The target is a YCII-related domain-containing protein from Pseudomonadota, possibly one domain of a longer chain: MRWVAIFEPMPQMHAIREQFEPAHLAYLRANQKEILLAGGLRENESAPFGGGLWVLAEMSKARAVELVEQDPYFIHSKRGYKLLQWGKALQEISVTL

The starting binder was an antibody Fv: VH: QVQLVQSGAEVKKPGSSVKVSCKASGGSFSKSILSWVRQAPGQGLEWMGWIYAQIGMTNYAQKFQGRVIITADESSNTAYMELNSLKSEDTAVYYCAKFGGPVSSESGDHIYGALDIWGQGTMVTVSS VL: DIVLTQTPLSLPVSLGDQASISCRSSQSLVSSNGTTYLHWYLQKPGQSPKLLIYKASNRASGVPDRFSGSGSGTDFTLKISRVEAEDLGVYFCSQDIQSDPITFGAGTKLELK

The site was mostly helical. VH covered a largely nonpolar patch formed by the target's F20, A23, A26, Y27, A30 and I75, and reached across to E66 and Q70 with CDR-H3. VL gathered around the target's K78, in a neighboring loop.

Binder residues here carry a VH or VL label and are numbered sequentially along each chain; unlabeled residues belong to the target. Every structure and every gain, loss or tie below was computed, not measured.

The first mutant combined VH S105->K, VH Y112->Q and VL N33->Y. VH S105 had no steady partner, VH Y112 lay against Q70, and VL N33 hydrogen-bonded to the backbone of K78. Predicted binding was sharply reduced, and no reliable pose emerged. Losing an aromatic contact or a small polar anchor could have mattered, but the swaps could not be separated.

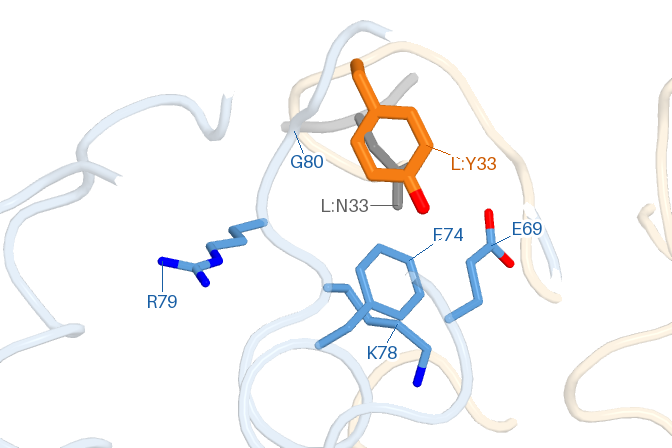
VL N33->Y near the target's F74, K78, R79 and G80, with the old side chain in gray, the new one in orange and target residues in blue. Throughout, dashed lines are the polar contacts of just the one model drawn; the description keeps to bonds found in a majority of the models.

Again from the starting design came VH I55->F, VH Y112->R and VL I97->V. VH I55 nestled against A23, A26 and Y27, VH Y112 met Q70, and VL I97 only grazed K78. This set was expected to hurt badly. The complex could not be modeled with confidence, so crowding by the phenylalanine or a poorly placed arginine charge remained guesses.

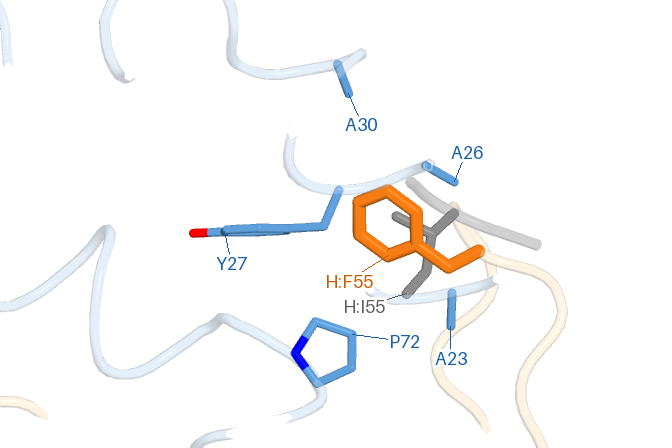
VH I55->F beside the target's A23, A26, Y27 and A30.

Another mutant paired VH Y112->W, at the Q70 contact, with VL S31->I, replacing a serine that touched K78 and hydrogen-bonded to its backbone. Predicted binding was unchanged. The tryptophan still rested on Q70, and the isoleucine met F74 and K78. Several hydrogen bonds disappeared, including those from VL 31 and VL N33 to K78, while new contacts formed elsewhere, so gains and losses may have canceled.

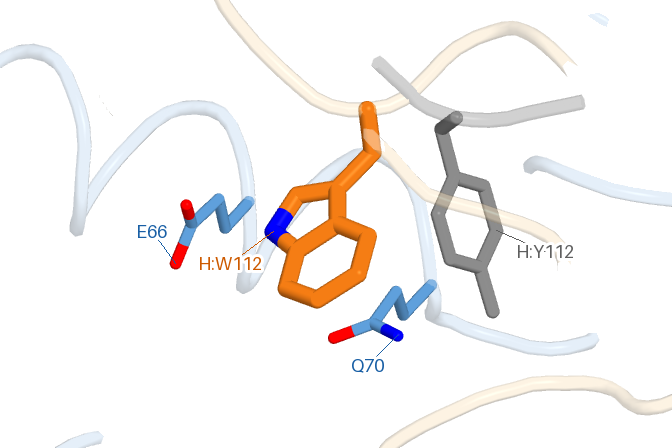
VH Y112->W by the target's E66 and Q70, with the old binder laid onto the new pose.

VL I97->V was then tried alone, trimming the side chain that brushed K78. It made no real difference to predicted binding. Valine was just as marginal a contact, which suggested that the two VH swaps had caused the trouble in the second mutant.

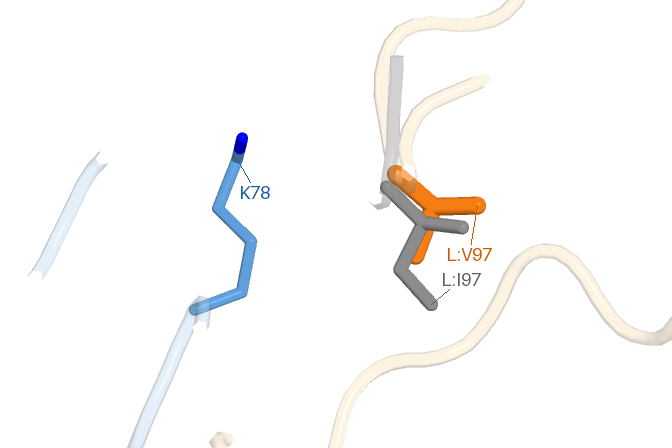
VL I97->V next to the target's K78.

VH G108->P put a rigid ring into CDR-H3, where glycine had skimmed A62. The effect on predicted binding was neutral. Proline settled against K61 and A62, VH D109 formed a salt bridge with K61, and VH I111 reached E69. The contacts did not explain why these additions brought no benefit.

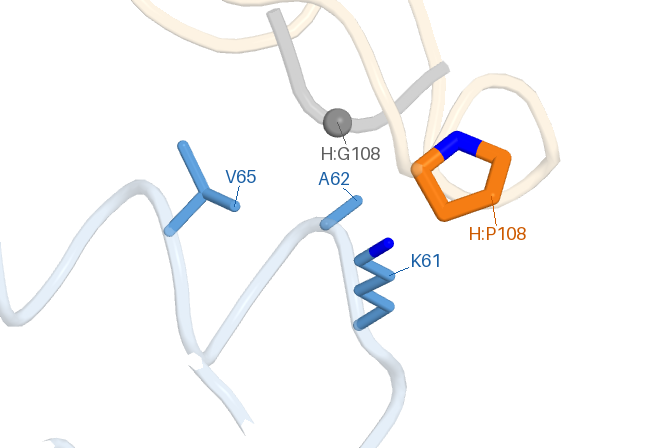
VH G108->P alongside the target's K61, A62 and V65.

The next mutant carried VH Y52->I, VL N33->D and VL D96->Y. VH Y52 touched Y27 and I75 and hydrogen-bonded to the Q70 backbone, while both VL residues hydrogen-bonded with K78, VL D96 through its own backbone. Predicted binding fell steeply, leaving no trustworthy pose. Disturbing two neighbors of K78 at once was a plausible cause, though the VH swap could also have contributed.

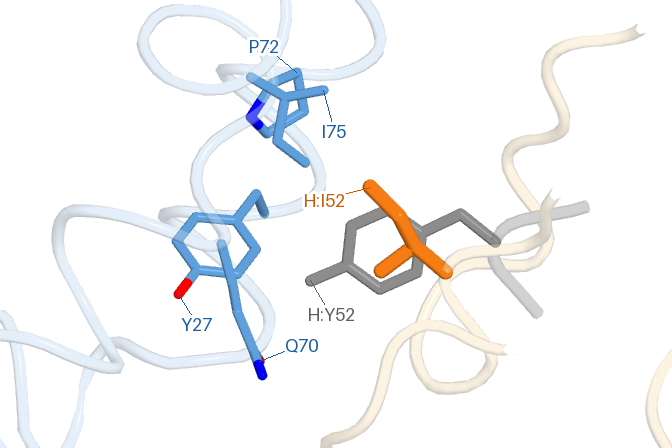
VH Y52->I among the target's Y27, Q70, P72 and I75.

VH Y52->N, on its own, removed that same ring from Y27, I75 and Q70. Predicted binding held level. Asparagine made only glancing contact with Y27 and Q70, but VH P102 reached A62 and VH S105 formed a backbone-to-backbone hydrogen bond with it. The tyrosine seemed dispensable, perhaps because CDR-H3 compensated.

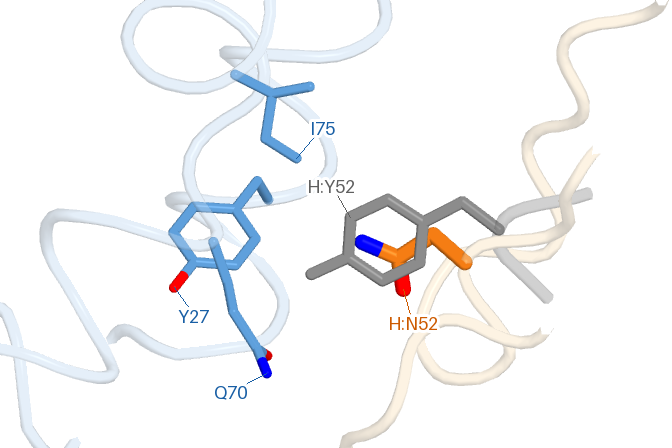
VH Y52->N with the target's Y27, Q70 and I75.

VH M57->F came together with VL D96->T. The methionine lay on F20 and H76, and the aspartate's backbone bonded to K78. The pair was expected to hurt severely, and it gave no dependable pose. A stiff ring may have fitted poorly, or the aspartate's charge may have been useful near K78. Both mutants that replaced VL D96 fared badly, but neither isolated it.

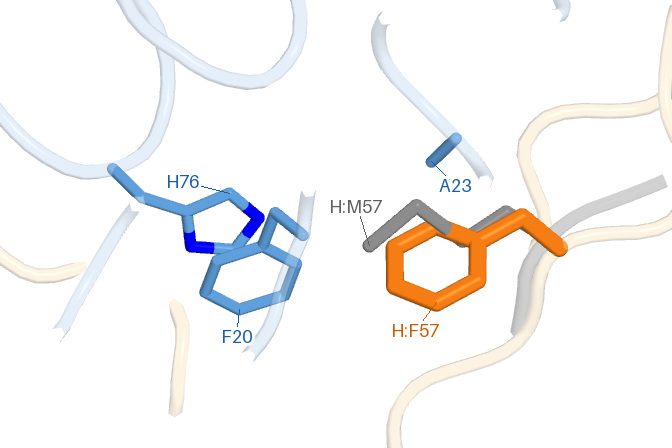
VH M57->F near the target's F20, A23 and H76, with the mutant laid onto the earlier design's pose.

Still on the starting design, the next swaps were VH I33->R, VH Y52->F and VH Y112->L. VH I33 touched I75, VH Y52 spanned Y27, I75 and Q70, and VH Y112 leaned on Q70. Predicted binding was improved, making this the best design so far. Arginine kept the I75 contact, phenylalanine lay on Y27 and Q70 without the old hydrogen bond, and leucine met both E66 and Q70. Leucine may have suited the carbon stretches of those polar side chains, but the credit belonged to the trio as a whole.

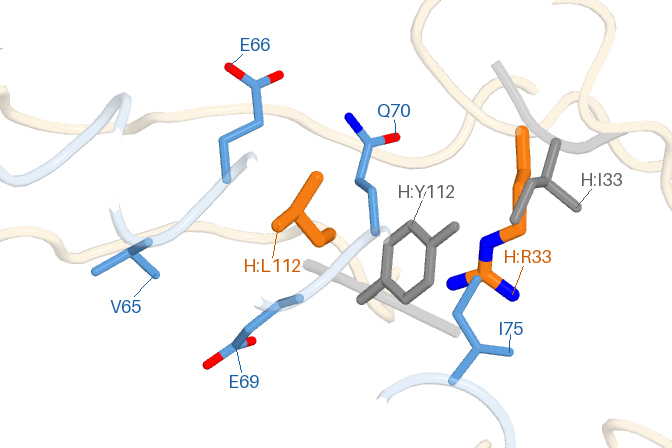
VH Y112->L and VH I33->R with the target's E66, E69, Q70 and I75.

To that design were added VL I97->L and VL S99->E. At this stage, the backbone of VL I97 hydrogen-bonded to K78, and VL S99 hydrogen-bonded to H76. These swaps were expected to help, and both were carried forward. Leucine lay against K78 and glutamate formed a salt bridge with it, although VH M57 lost touch with H76. Lysine has a greasy stem and a charged tip, and the pair probably served both.

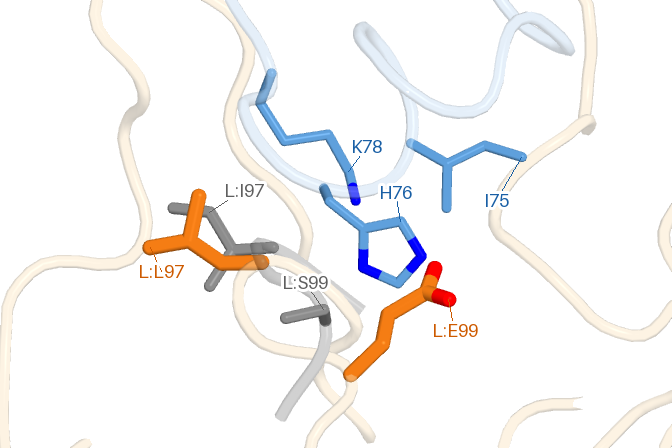
VL S99->E and VL I97->L by the target's I75, H76 and K78.

VH K31->F and VH L112->P followed. The backbone of VH K31 hydrogen-bonded to Q70, and VH L112 covered E66 and Q70. Predicted binding was reduced, so neither was kept. Phenylalanine scarcely reached Q70, proline had no lasting contact, and VH Q54 lost a hydrogen bond to N31. A new salt bridge from VL K55 to E69 apparently could not offset the looser hold around Q70.

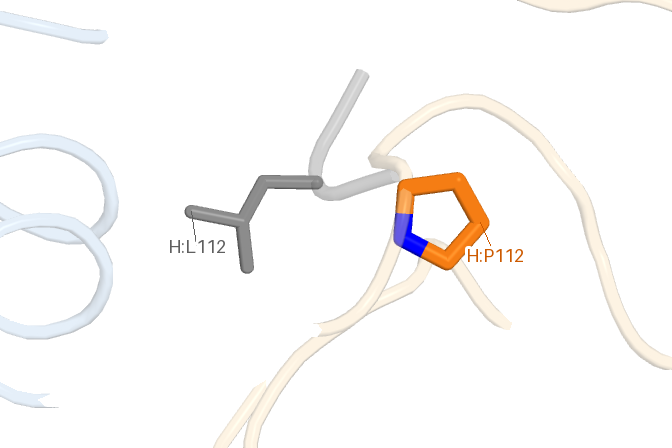
VH L112->P, with the old binder laid onto the new pose.

VH S105->E changed a serine that hovered at the edge of S60, K61 and A62. This single swap was expected to help, and it joined the best design so far. The glutamate formed a backbone-to-backbone hydrogen bond with A62. Serine had managed that bond in the VH Y52->N mutant, so the side chain's role was probably indirect, perhaps favoring the loop's placement or complementing K61 from a distance.

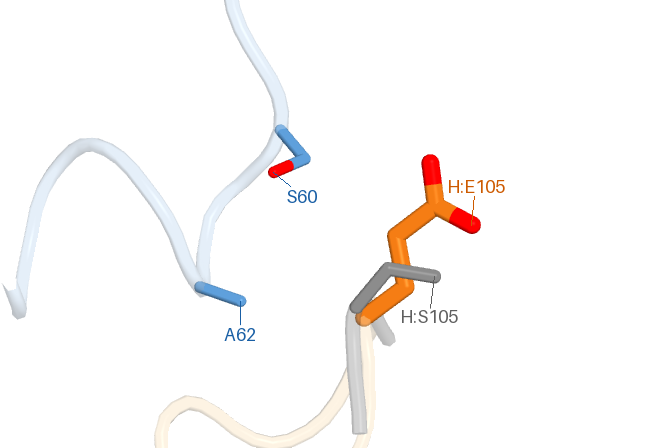
VH S105->E beside the target's S60 and A62.

VH E105->Y then altered the same position, whose backbone was now paired with A62. Predicted binding dropped, and the glutamate stayed. Tyrosine lost the hydrogen bond and only brushed S60 and A62, though VH H110 gained contact with V65. The bulky, uncharged ring may have held this part of the loop less well.

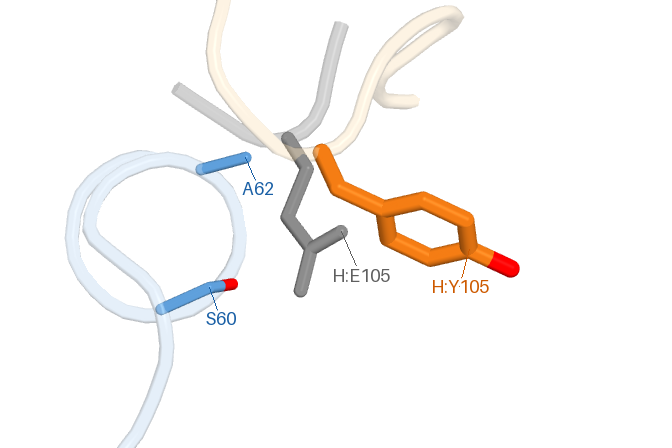
VH E105->Y beside the target's S60 and A62.

Next came VH E106->R, at a residue that grazed K61, and VL L97->M, at one resting on K78. Predicted binding stayed about the same, and the swaps were not kept. Arginine remained peripheral despite the reversed charge, and methionine preserved the K78 contact. VL S31 and VL N33 lost their bonds to the K78 backbone, but new ones from VL S32 to E8 and from VL N33 to Y81 may have compensated.

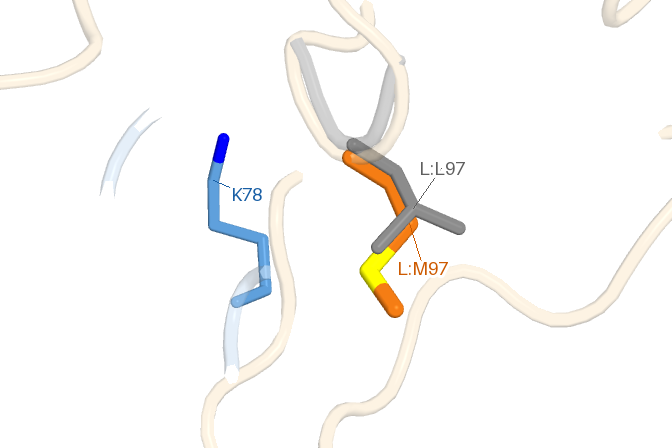
VL L97->M against the target's K78.

Another mutant combined VH S32->K, VH R33->L and VL S32->T. VH S32 lightly touched Q70, VH R33 lay on I75, and VL S32 skirted M10 and the loop from K78 to G80. Predicted binding was greatly reduced. Yet lysine formed a salt bridge with E66, leucine still met I75, and threonine sat much as serine had. VH P102 did lose its contact with E66, but the contacts hardly accounted for so large a fall.

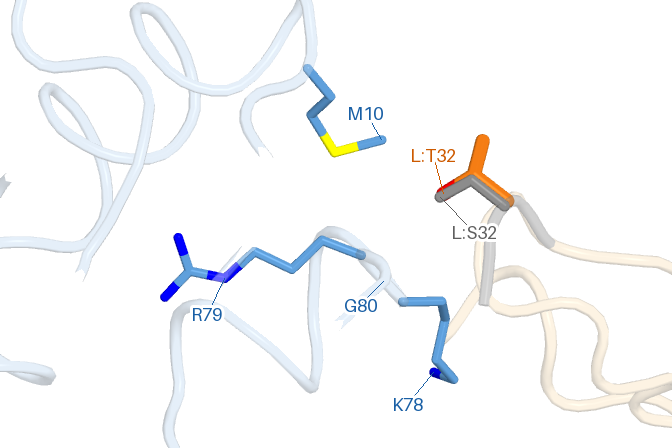
VL S32->T near the target's M10, K78, R79 and G80.

VH M57->V shortened a side chain that now stretched across F20, A23 and P72. Predicted binding was essentially unchanged, and the methionine was retained. Valine kept only the A23 contact, suggesting that the longer reach contributed little.

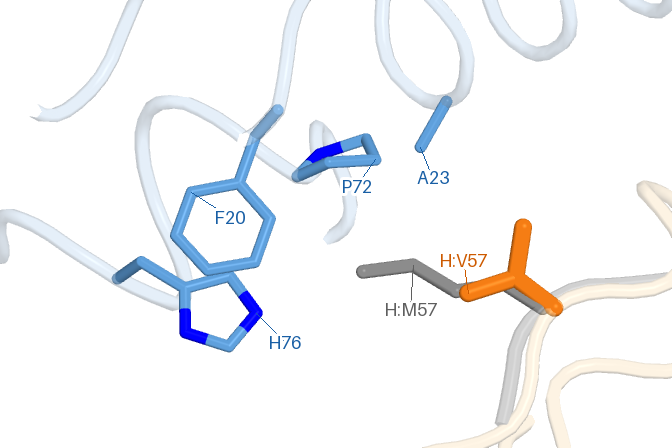
VH M57->V with the target's F20, A23, P72 and H76.

The best design overall carried VH I33->R, VH Y52->F, VH S105->E, VH Y112->L, VL I97->L and VL S99->E. Its predicted binding was much improved over the start, with a confidently modeled interface.

Its sequence was: VH: QVQLVQSGAEVKKPGSSVKVSCKASGGSFSKSRLSWVRQAPGQGLEWMGWIFAQIGMTNYAQKFQGRVIITADESSNTAYMELNSLKSEDTAVYYCAKFGGPVSEESGDHILGALDIWGQGTMVTVSS VL: DIVLTQTPLSLPVSLGDQASISCRSSQSLVSSNGTTYLHWYLQKPGQSPKLLIYKASNRASGVPDRFSGSGSGTDFTLKISRVEAEDLGVYFCSQDLQEDPITFGAGTKLELK

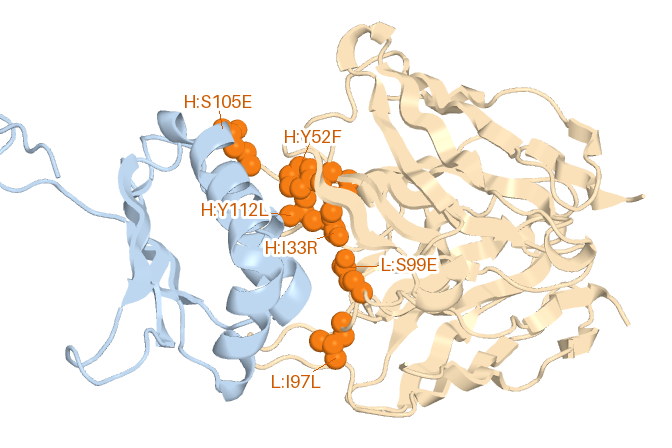
The whole final complex, with the target in pale blue, the binder in pale orange and the side chains that differ from the start as orange spheres.

For this target, the predictions favored a close hold on K78: an acidic VL E99 for its charge, leucine or methionine at VL 97 alongside it, and the existing VL S31, VL N33, VL Y37 and VL D96 around it. On the helices, they favored a nonpolar VH L112 against E66 and Q70, and glutamate at VH 105 with its backbone paired to A62. VH F52, VH I55 and VH M57 covered the patch around Y27 and P72, with VH R33 on I75, although VH 52 and VH 57 tolerated smaller residues.

The clearest swap to avoid was tyrosine at VH 105. Other warnings came only from combinations: glutamine, arginine or proline at VH 112, phenylalanine at VH 31, VH 55 or VH 57, replacing VL N33 or VL D96, and changing VH S32 and VH R33 together. Extra contacts, even salt bridges, did not by themselves guarantee better predicted binding.